# Nanobody swaps against a Bacillaceae group-specific protein

The starting design was a 115-residue nanobody (VHH) that sat with all three CDR loops against a mostly helical face of its target, a group-specific protein from Bacillaceae. All structures and outcomes here were computed, and none was tested experimentally.

Target: MEKSLRTVEDYLHYLQSKGFRIREDAVGFIYFGKHYTNATDELTNAAIELTLKAQKEFDGSFYISLLETFTSNKIKTRHEAIQFVKEKQLIAI

Starting design: QLQLVESGGGLVQAGGSMRLSCAASRNVDIGYAGWHRQAPGKQRELVAKIYEEYIVYADSVKGRFTISRDNTKNTVYLQMNSLKVEDTAVYYCAATLKRSLPEYWGQGTQVTVSS

A model of the two together, with the target as the first chain:
């Protein structure tokens, strides 16, 4: 289970299996954002997860702002990402 | 306090062109930005969005509308060509700042396309 969620592709398949509707244009932007920020799959998946928790649906503007914030603050893991948003009170979670 | 200010709206005949501008009230780095519109009695819909080289258009405007930014990234434009009556709406600019979560909305500018 956890190994199948390591890549962005596997995580997106998981989300779709859980009933999240992520349109193809949103998928394209997810990969663009990952490439543009030079983010890992783990960090990209964390940004997607936190976006869905905060916005209840995928919001590209929220997603890219989180991902840029993470990479510019040298956040590298999901745990660090979650800790960062809690400490900075960026998202009510 | 950041404000987004739309300009360029007004009355235009069908087949005509119009350019909308959206400027931030202070010198900031605009992130993912775009245009939405709301026609009378309808829900607001996305028209176009831009982030760096990534651009998305609504199907109804592809090939007719062009979104762009100036080189300071402080202003976003919407060039509207081959306008149709169904393009009549209030057009809203919306954007986030780079590395910032709040989304800002302008007050809207009316575009009216007469036949």
């Amino acid at each position: 289970m956890e190994k199948s969620l390591r890549t962005v592709e596997d995580y997106l398949h998981y989300l779709q299996s859980k009933g999240f509707r992520i349109r193809e244009d949103a998928v394209g932007f997810i990969y663009f954002g990952k490439h543009y920020t030079n983010a890992t799959d783990e960090l990209t998946n964390a940004a997607i997860e936190l976006t869905l928790k905060a916005q209840k649906e995928f919001d590209g503007s929220f997603y890219i702002s989180l991902l840029e914030t993470f990479t510019s603050n040298k956040i590298k893991t999901r745990h660090e990402a979650i800790q960062f948003v809690k400490e900075k009170q960026l998202i009510a979670i | 306090q950041l404000q987004l200010v739309e300009s360029g709206g007004g009355l235009v005949q069908a087949g005509g062109s119009m350019r909308l501008s959206c400027a931030a009230s202070r010198n900031v780095d605009i992130g993912y930005a775009g245009w939405h519109r709301q026609a009378p009695g309808k829900q607001r819909e996305l028209v176009a969005k831009i982030y760096e080289e990534y651009i998305v258009y609504a199907d109804s405007v592809k090939g007719r509308f062009t979104i762009s930014r100036d080189n300071t990234k402080n202003t976003v434009y919407l060039q509207m060509n081959s306008l149709k009556v169904e393009d009549t709406a209030v057009y809203y600019c919306a954007a986030t700042l780079k590395r910032s979560l709040p989304e800002y909305w302008g007050q809207g500018t009316q575009v009216t396309v007469s036949s």

Numbering runs sequentially along each chain and follows no antibody scheme. In CDR1, binder Y32 lay against target F29, G60, S61 and I64. In CDR2, binder residues 51 to 54 covered the target's aromatic patch of F29, F32 and Y36. In CDR3, binder residues 99 to 101 ran along the target from F62 to S72 and reached its L90.

1. If Y32S, Y51F, T96R and R99Y were introduced together, binding was predicted to weaken sharply. Binder Y32 lost the ring that had rested on target F29 and I64, and Y51 lost the hydroxyl that had bonded to target E68. The mutant could not be placed reliably, and no one swap could be blamed.

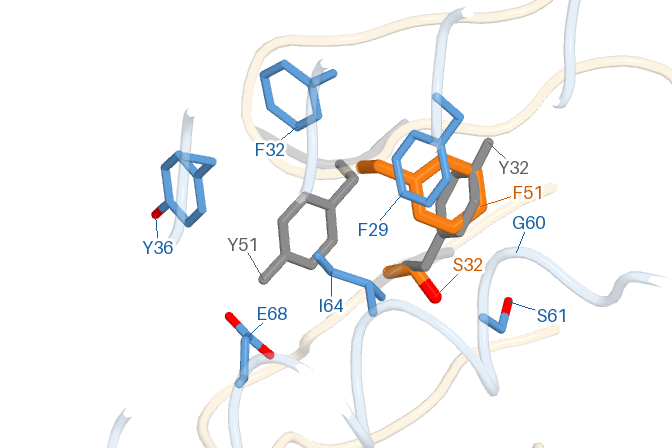
Y51F and Y32S overlaid on the earlier pose near target F29, I64 and E68, with old side chains gray, new ones orange and target residues blue. Each close-up shows one of several predicted models, with close polar atoms joined by dashes; a bond that most other predictions lack is treated as absent in the text.

2. Y32D, E52D, E53S and R99Y together greatly weakened predicted binding. Binder Y32, E52 and E53 had touched target F29, Y36 and F32 respectively, while R99 had hydrogen-bonded to target S72. With all three loops changed and no dependable pose, the cause remained unresolved.

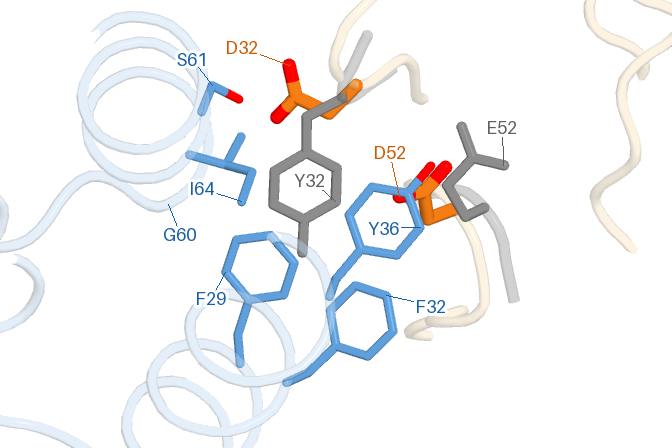
Y32D and E52D overlaid on the earlier pose, with target F29, Y36 and I64.

3. Predicted binding under L101S was severely impaired. The leucine had nestled among target F62, S65, L66 and L90. No trustworthy pose emerged, but a small polar serine probably left this largely hydrophobic patch uncovered.

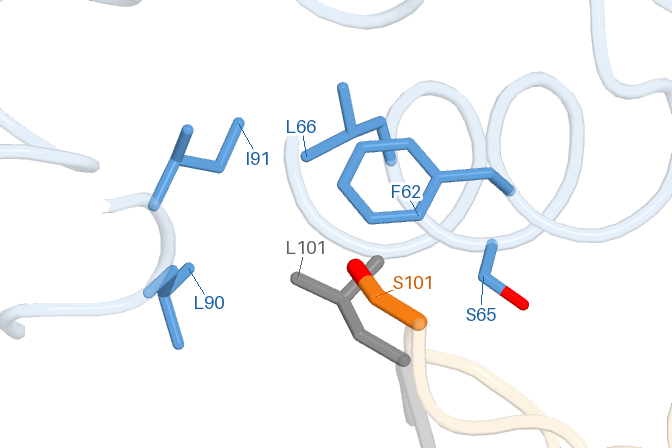
L101S overlaid on the earlier pose, with target F62, L66 and L90.

4. The Y51L form was predicted to grip the target far less tightly. The tyrosine had contacted target F29, F32, Y36 and I64 and hydrogen-bonded to E68. Leucine offers neither a flat ring for the aromatic neighbours nor a hydroxyl for the carboxylate, which may be why the mutant found no clear placement.

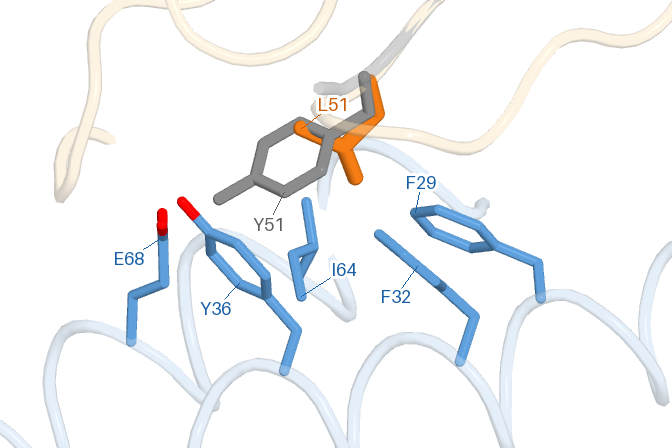
Y51L overlaid on the earlier pose, with target F29, F32, Y36 and E68.

5. What E103Q produced was much weaker predicted binding. The glutamate had only grazed target S61, yet removing its charge left the pose uncertain. The contacts did not explain this.

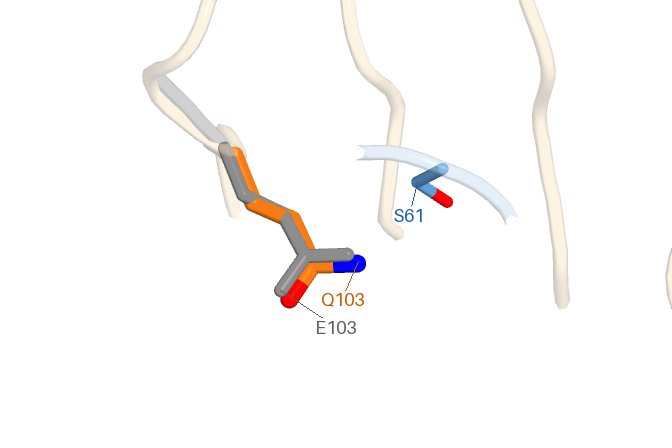
E103Q overlaid on the earlier pose, with target S61.

6. If Y54R was introduced, binding was expected to fall steeply. The tyrosine had lain against target G28, F29 and F32 and hydrogen-bonded to the backbone of D25 and F29. A flexible, charged arginine was presumably a poor substitute for a ring fitted so closely to the helix, and no reliable pose resulted.

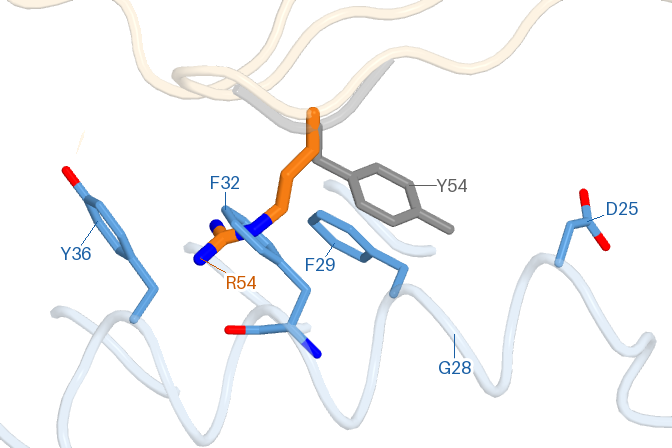
Y54R overlaid on the earlier pose, with target D25, G28, F29 and F32.

7. Y32S, Y51F, E53G and I55L together weakened modelled binding heavily. Binder I55 had made no lasting contact, but the other swaps removed a ring beside target F29, the hydroxyl bonded to target E68 and a side chain on target F32. The pose was uncertain, and these losses could not be separated.

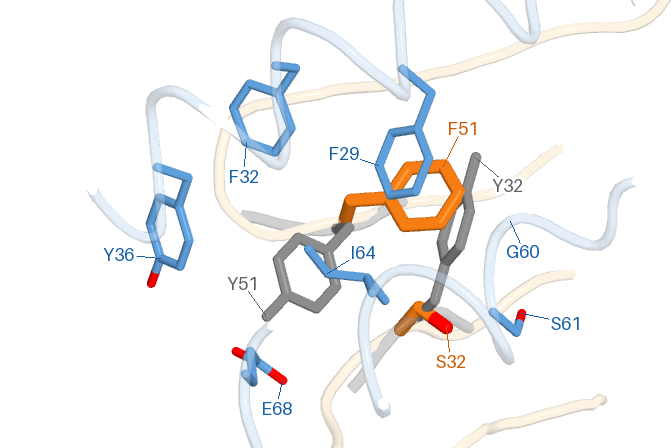
Y51F and Y32S overlaid on the earlier pose, with target F29, F32 and E68.

8. Predicted binding under T96R was greatly improved. The threonine had scarcely reached target S61 and S65. The longer arginine formed a salt bridge with target D59, hydrogen-bonded to S61 and lay against S61 and F62. Reach and a complementary charge apparently outweighed the loss of hydrogen bonds from binder K49 to target S61 and from binder R99 to target S72. This mutant became the running best, and T96R was carried forward.

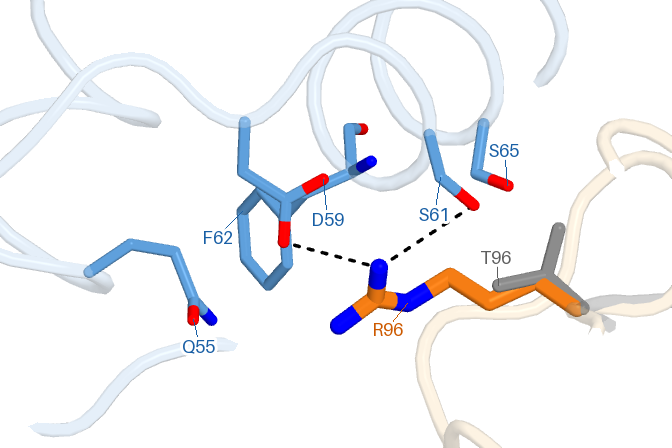
T96R with target D59, S61 and F62.

9. The Y32Q form of the running best was predicted to hold the target much less tightly. Glutamine hydrogen-bonded to target S61 and S65 but gave up the ring's contacts with F29, G60 and I64. The binder shifted: its E52 moved from target Y36 to F29, its E53 left target F32, and its R96 gained a salt bridge with target E68. The new polar bonds seemingly could not replace the aromatic packing.

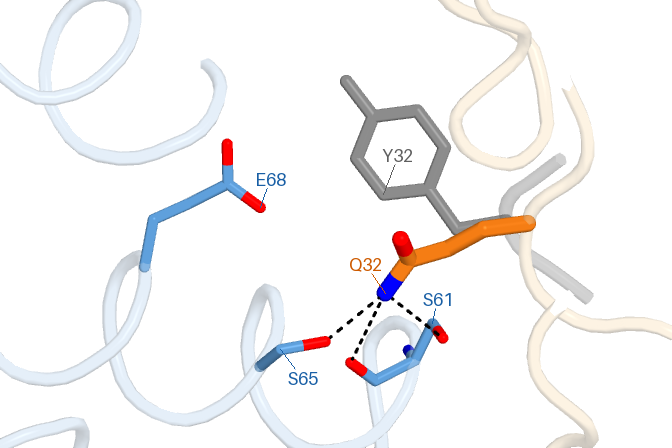
Y32Q with target S61, S65 and E68, the old binder overlaid on the new pose.

10. What Y32D produced was far weaker computed binding. No convincing pose remained. Aspartate would put a short, charged side chain where the ring had covered target F29 and I64, probably a poor match for that nonpolar surface.

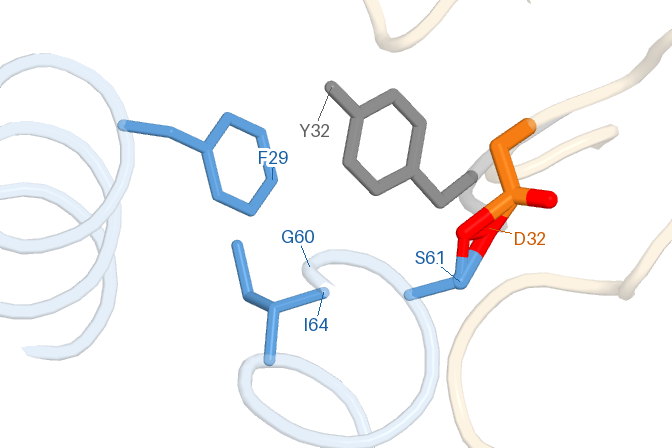
Y32D with target F29, G60, S61 and I64.

11. If E52S was introduced, binding was predicted to stay about the same. Serine still rested on target Y36 but lacked the glutamate's hydrogen bond to it, suggesting that the bond contributed little. The swap was not kept.

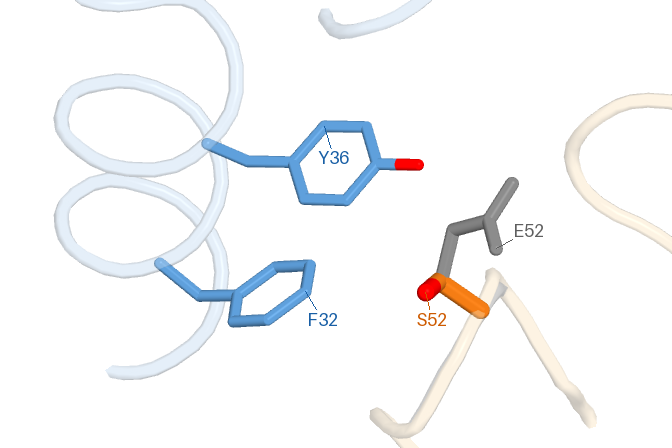
E52S with target F32 and Y36.

12. Y32T sharply weakened predicted binding. Threonine was likely too small to span target F29, G60, S61 and I64, and the mutant had no settled placement. Since uncharged threonine and glutamine both fared badly, as aspartate had, the missing ring looked like the common cause.

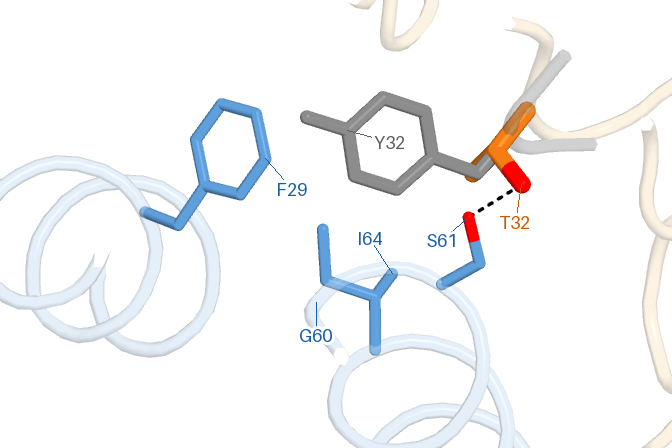
Y32T with target F29, G60, S61 and I64.

13. Modelled binding under Y32D, Y51F, R99Y and L101I was badly impaired. The swaps altered side chains that had met target F29, E68 and F62, and no credible pose was found. Y32D had been very damaging alone, so little could be learned about the other three.

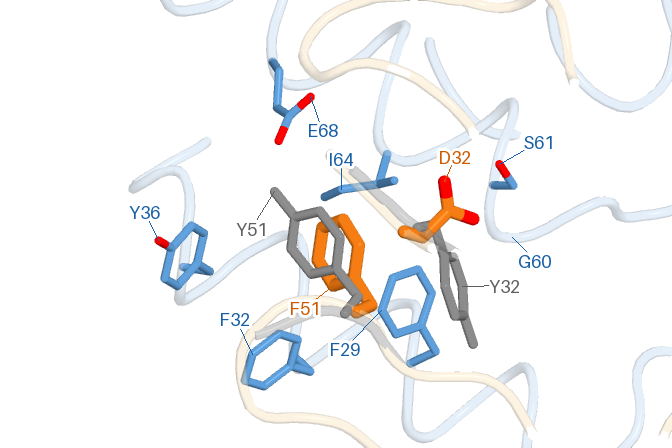
Y51F and Y32D overlaid on the earlier pose, with target F29, I64 and E68.

14. The form carrying E53L, R96T, R99I and S100L was predicted to grip far less tightly. Reverting binder R96 removed the charge that had paired with target D59, a likely part of the loss. The other swaps fell beside target F32, E68 and S65, but their share was unknown and the pose unreliable.

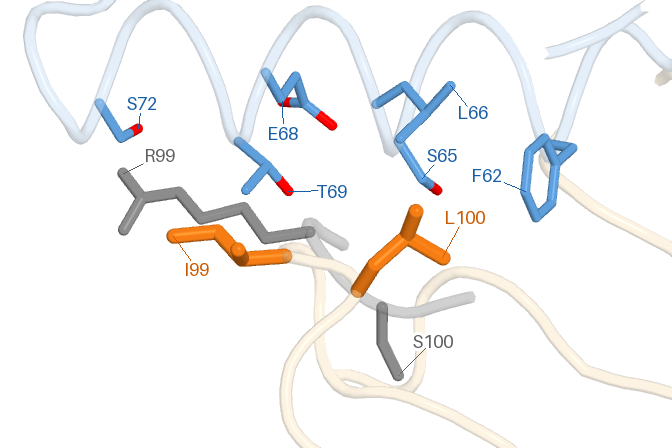
R99I and S100L with target S65, E68, T69 and S72.

15. What E53D produced was essentially unaltered predicted binding. The shorter aspartate only brushed target F32, while the backbone of binder L97 gained a hydrogen bond to target S65. Either the old contact mattered little or the changes offset each other. The running best kept E53.

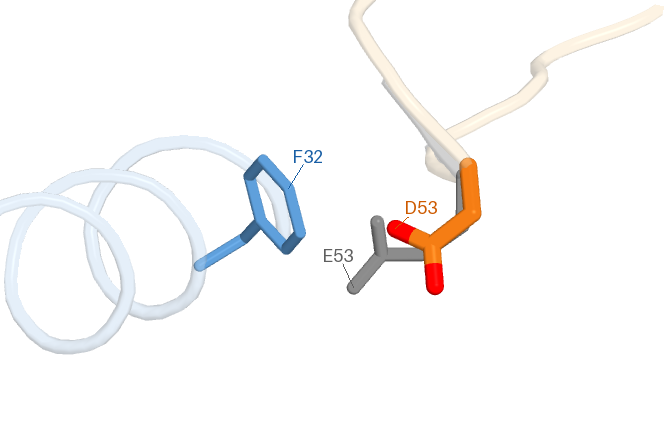
E53D with target F32.

16. If Y32T, Y51F, I55P and R96I were introduced together, binding was expected to weaken greatly. The mutant lacked the ring on target F29 at binder position 32, the hydroxyl for target E68 and the charge for target D59, and it could not be positioned with confidence. Proline may also have strained CDR2, though Y32T alone had already caused a large drop.

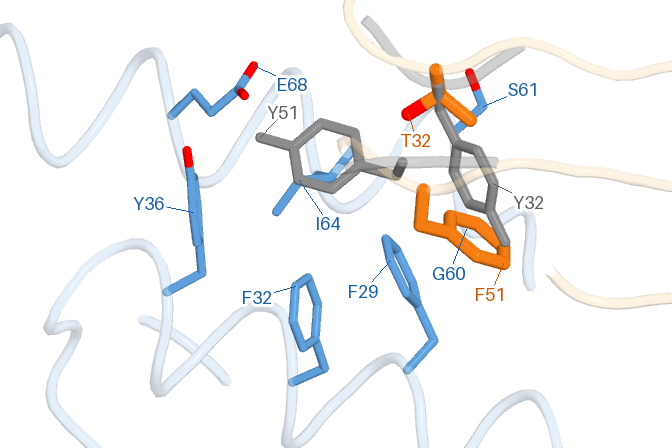
Y51F and Y32T overlaid on the earlier pose, with target F29, I64 and E68.

17. L97M, R99L, S100G and L101F together improved predicted binding. Binder F101 met the same target F62, S65, L66 and L90 as the leucine, perhaps filling the patch more fully. Binder G100 kept the backbone hydrogen bond to target S65, which M97, like L97, hardly touched. Binder L99 stayed against target E68 but lost the arginine's backbone bonds and its contact with target S72. Packing also lapsed between binder Y32 and target I64, and between binder Y51 and target E68. No swap could be credited alone, and all four entered the running best.

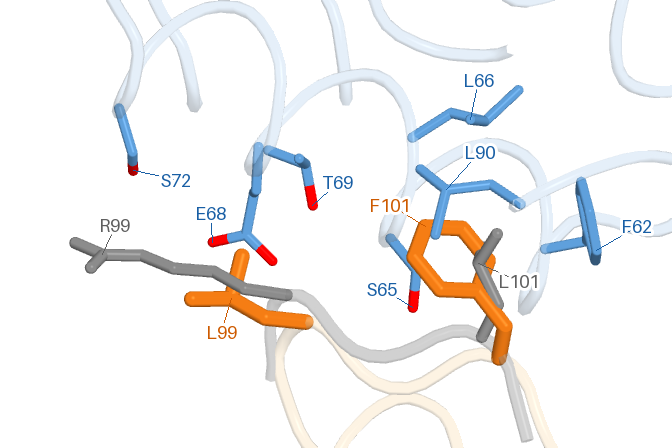
L101F and R99L with target F62, L66, E68 and L90.

18. Computed binding under E52D, Y54R, R96L and L99D was strongly impaired. Y54R had been costly alone, R96L removed the partner of target D59, and L99D would set a negative charge beside target E68. Any of these may have contributed, but there was no firm pose to judge from.

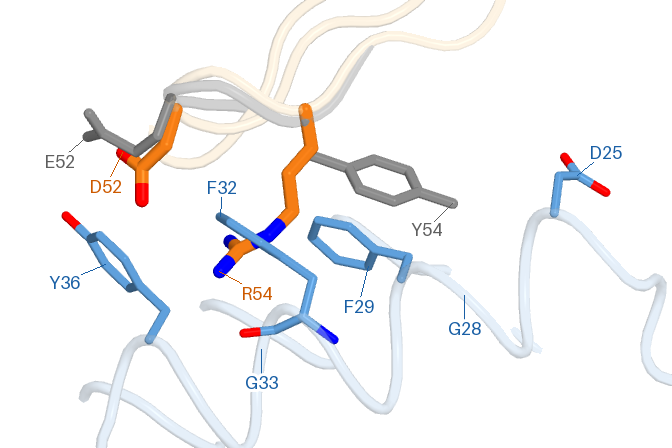
Y54R and E52D overlaid on the earlier pose, with target D25, F29, F32 and Y36.

19. The V56A form was predicted to grip the target less tightly. The valine had leaned on target D25, whereas alanine made no consistent contact. Binder Y54 also lost its hydrogen bond to the backbone of target F29, although binder Y32 regained target I64. Valine may have steadied this edge of CDR2, and it was retained.

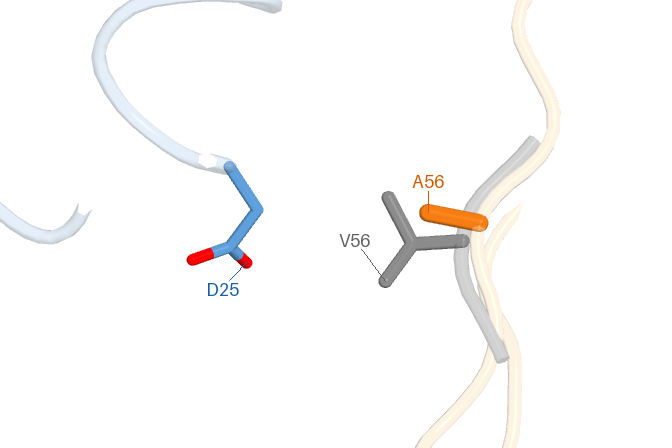
V56A with target D25.

The best design overall was mutant 17, which carried T96R, L97M, R99L, S100G and L101F. It was predicted to bind far better than the start, with moderate confidence in the modelled interface.

Final design: QLQLVESGGGLVQAGGSMRLSCAASRNVDIGYAGWHRQAPGKQRELVAKIYEEYIVYADSVKGRFTISRDNTKNTVYLQMNSLKVEDTAVYYCAARMKLGFPEYWGQGTQVTVSS

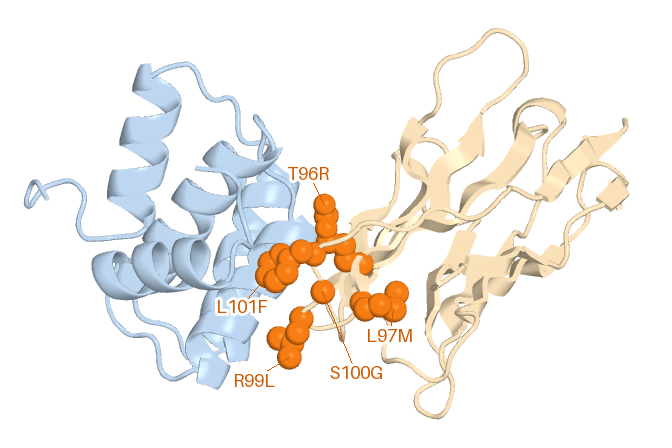
The final complex, with the target pale blue, the binder pale orange and side chains that differ from the start as orange spheres.

The predictions favored tyrosines at binder positions 32, 51 and 54, gathered around target F29, with Y51 bonding to target E68 and Y54 to the target backbone. They also favored arginine at binder 96, long enough to pair with target D59, and a bulky hydrophobic residue at binder 101 against target F62, L66 and L90. Leucine served there, and phenylalanine was part of the best combination. Around this core, binder V56 rested on target D25, the backbone of binder G100 bonded to target S65, and binder K98 formed a salt bridge with target E68.

Binder positions 52 and 53 were more forgiving, accepting serine and aspartate respectively. The predictions argued against replacing any of the three tyrosines with a nonaromatic residue, putting a small polar residue at binder 101, trimming V56 to alanine or, for reasons the contacts left unclear, changing E103 to glutamine.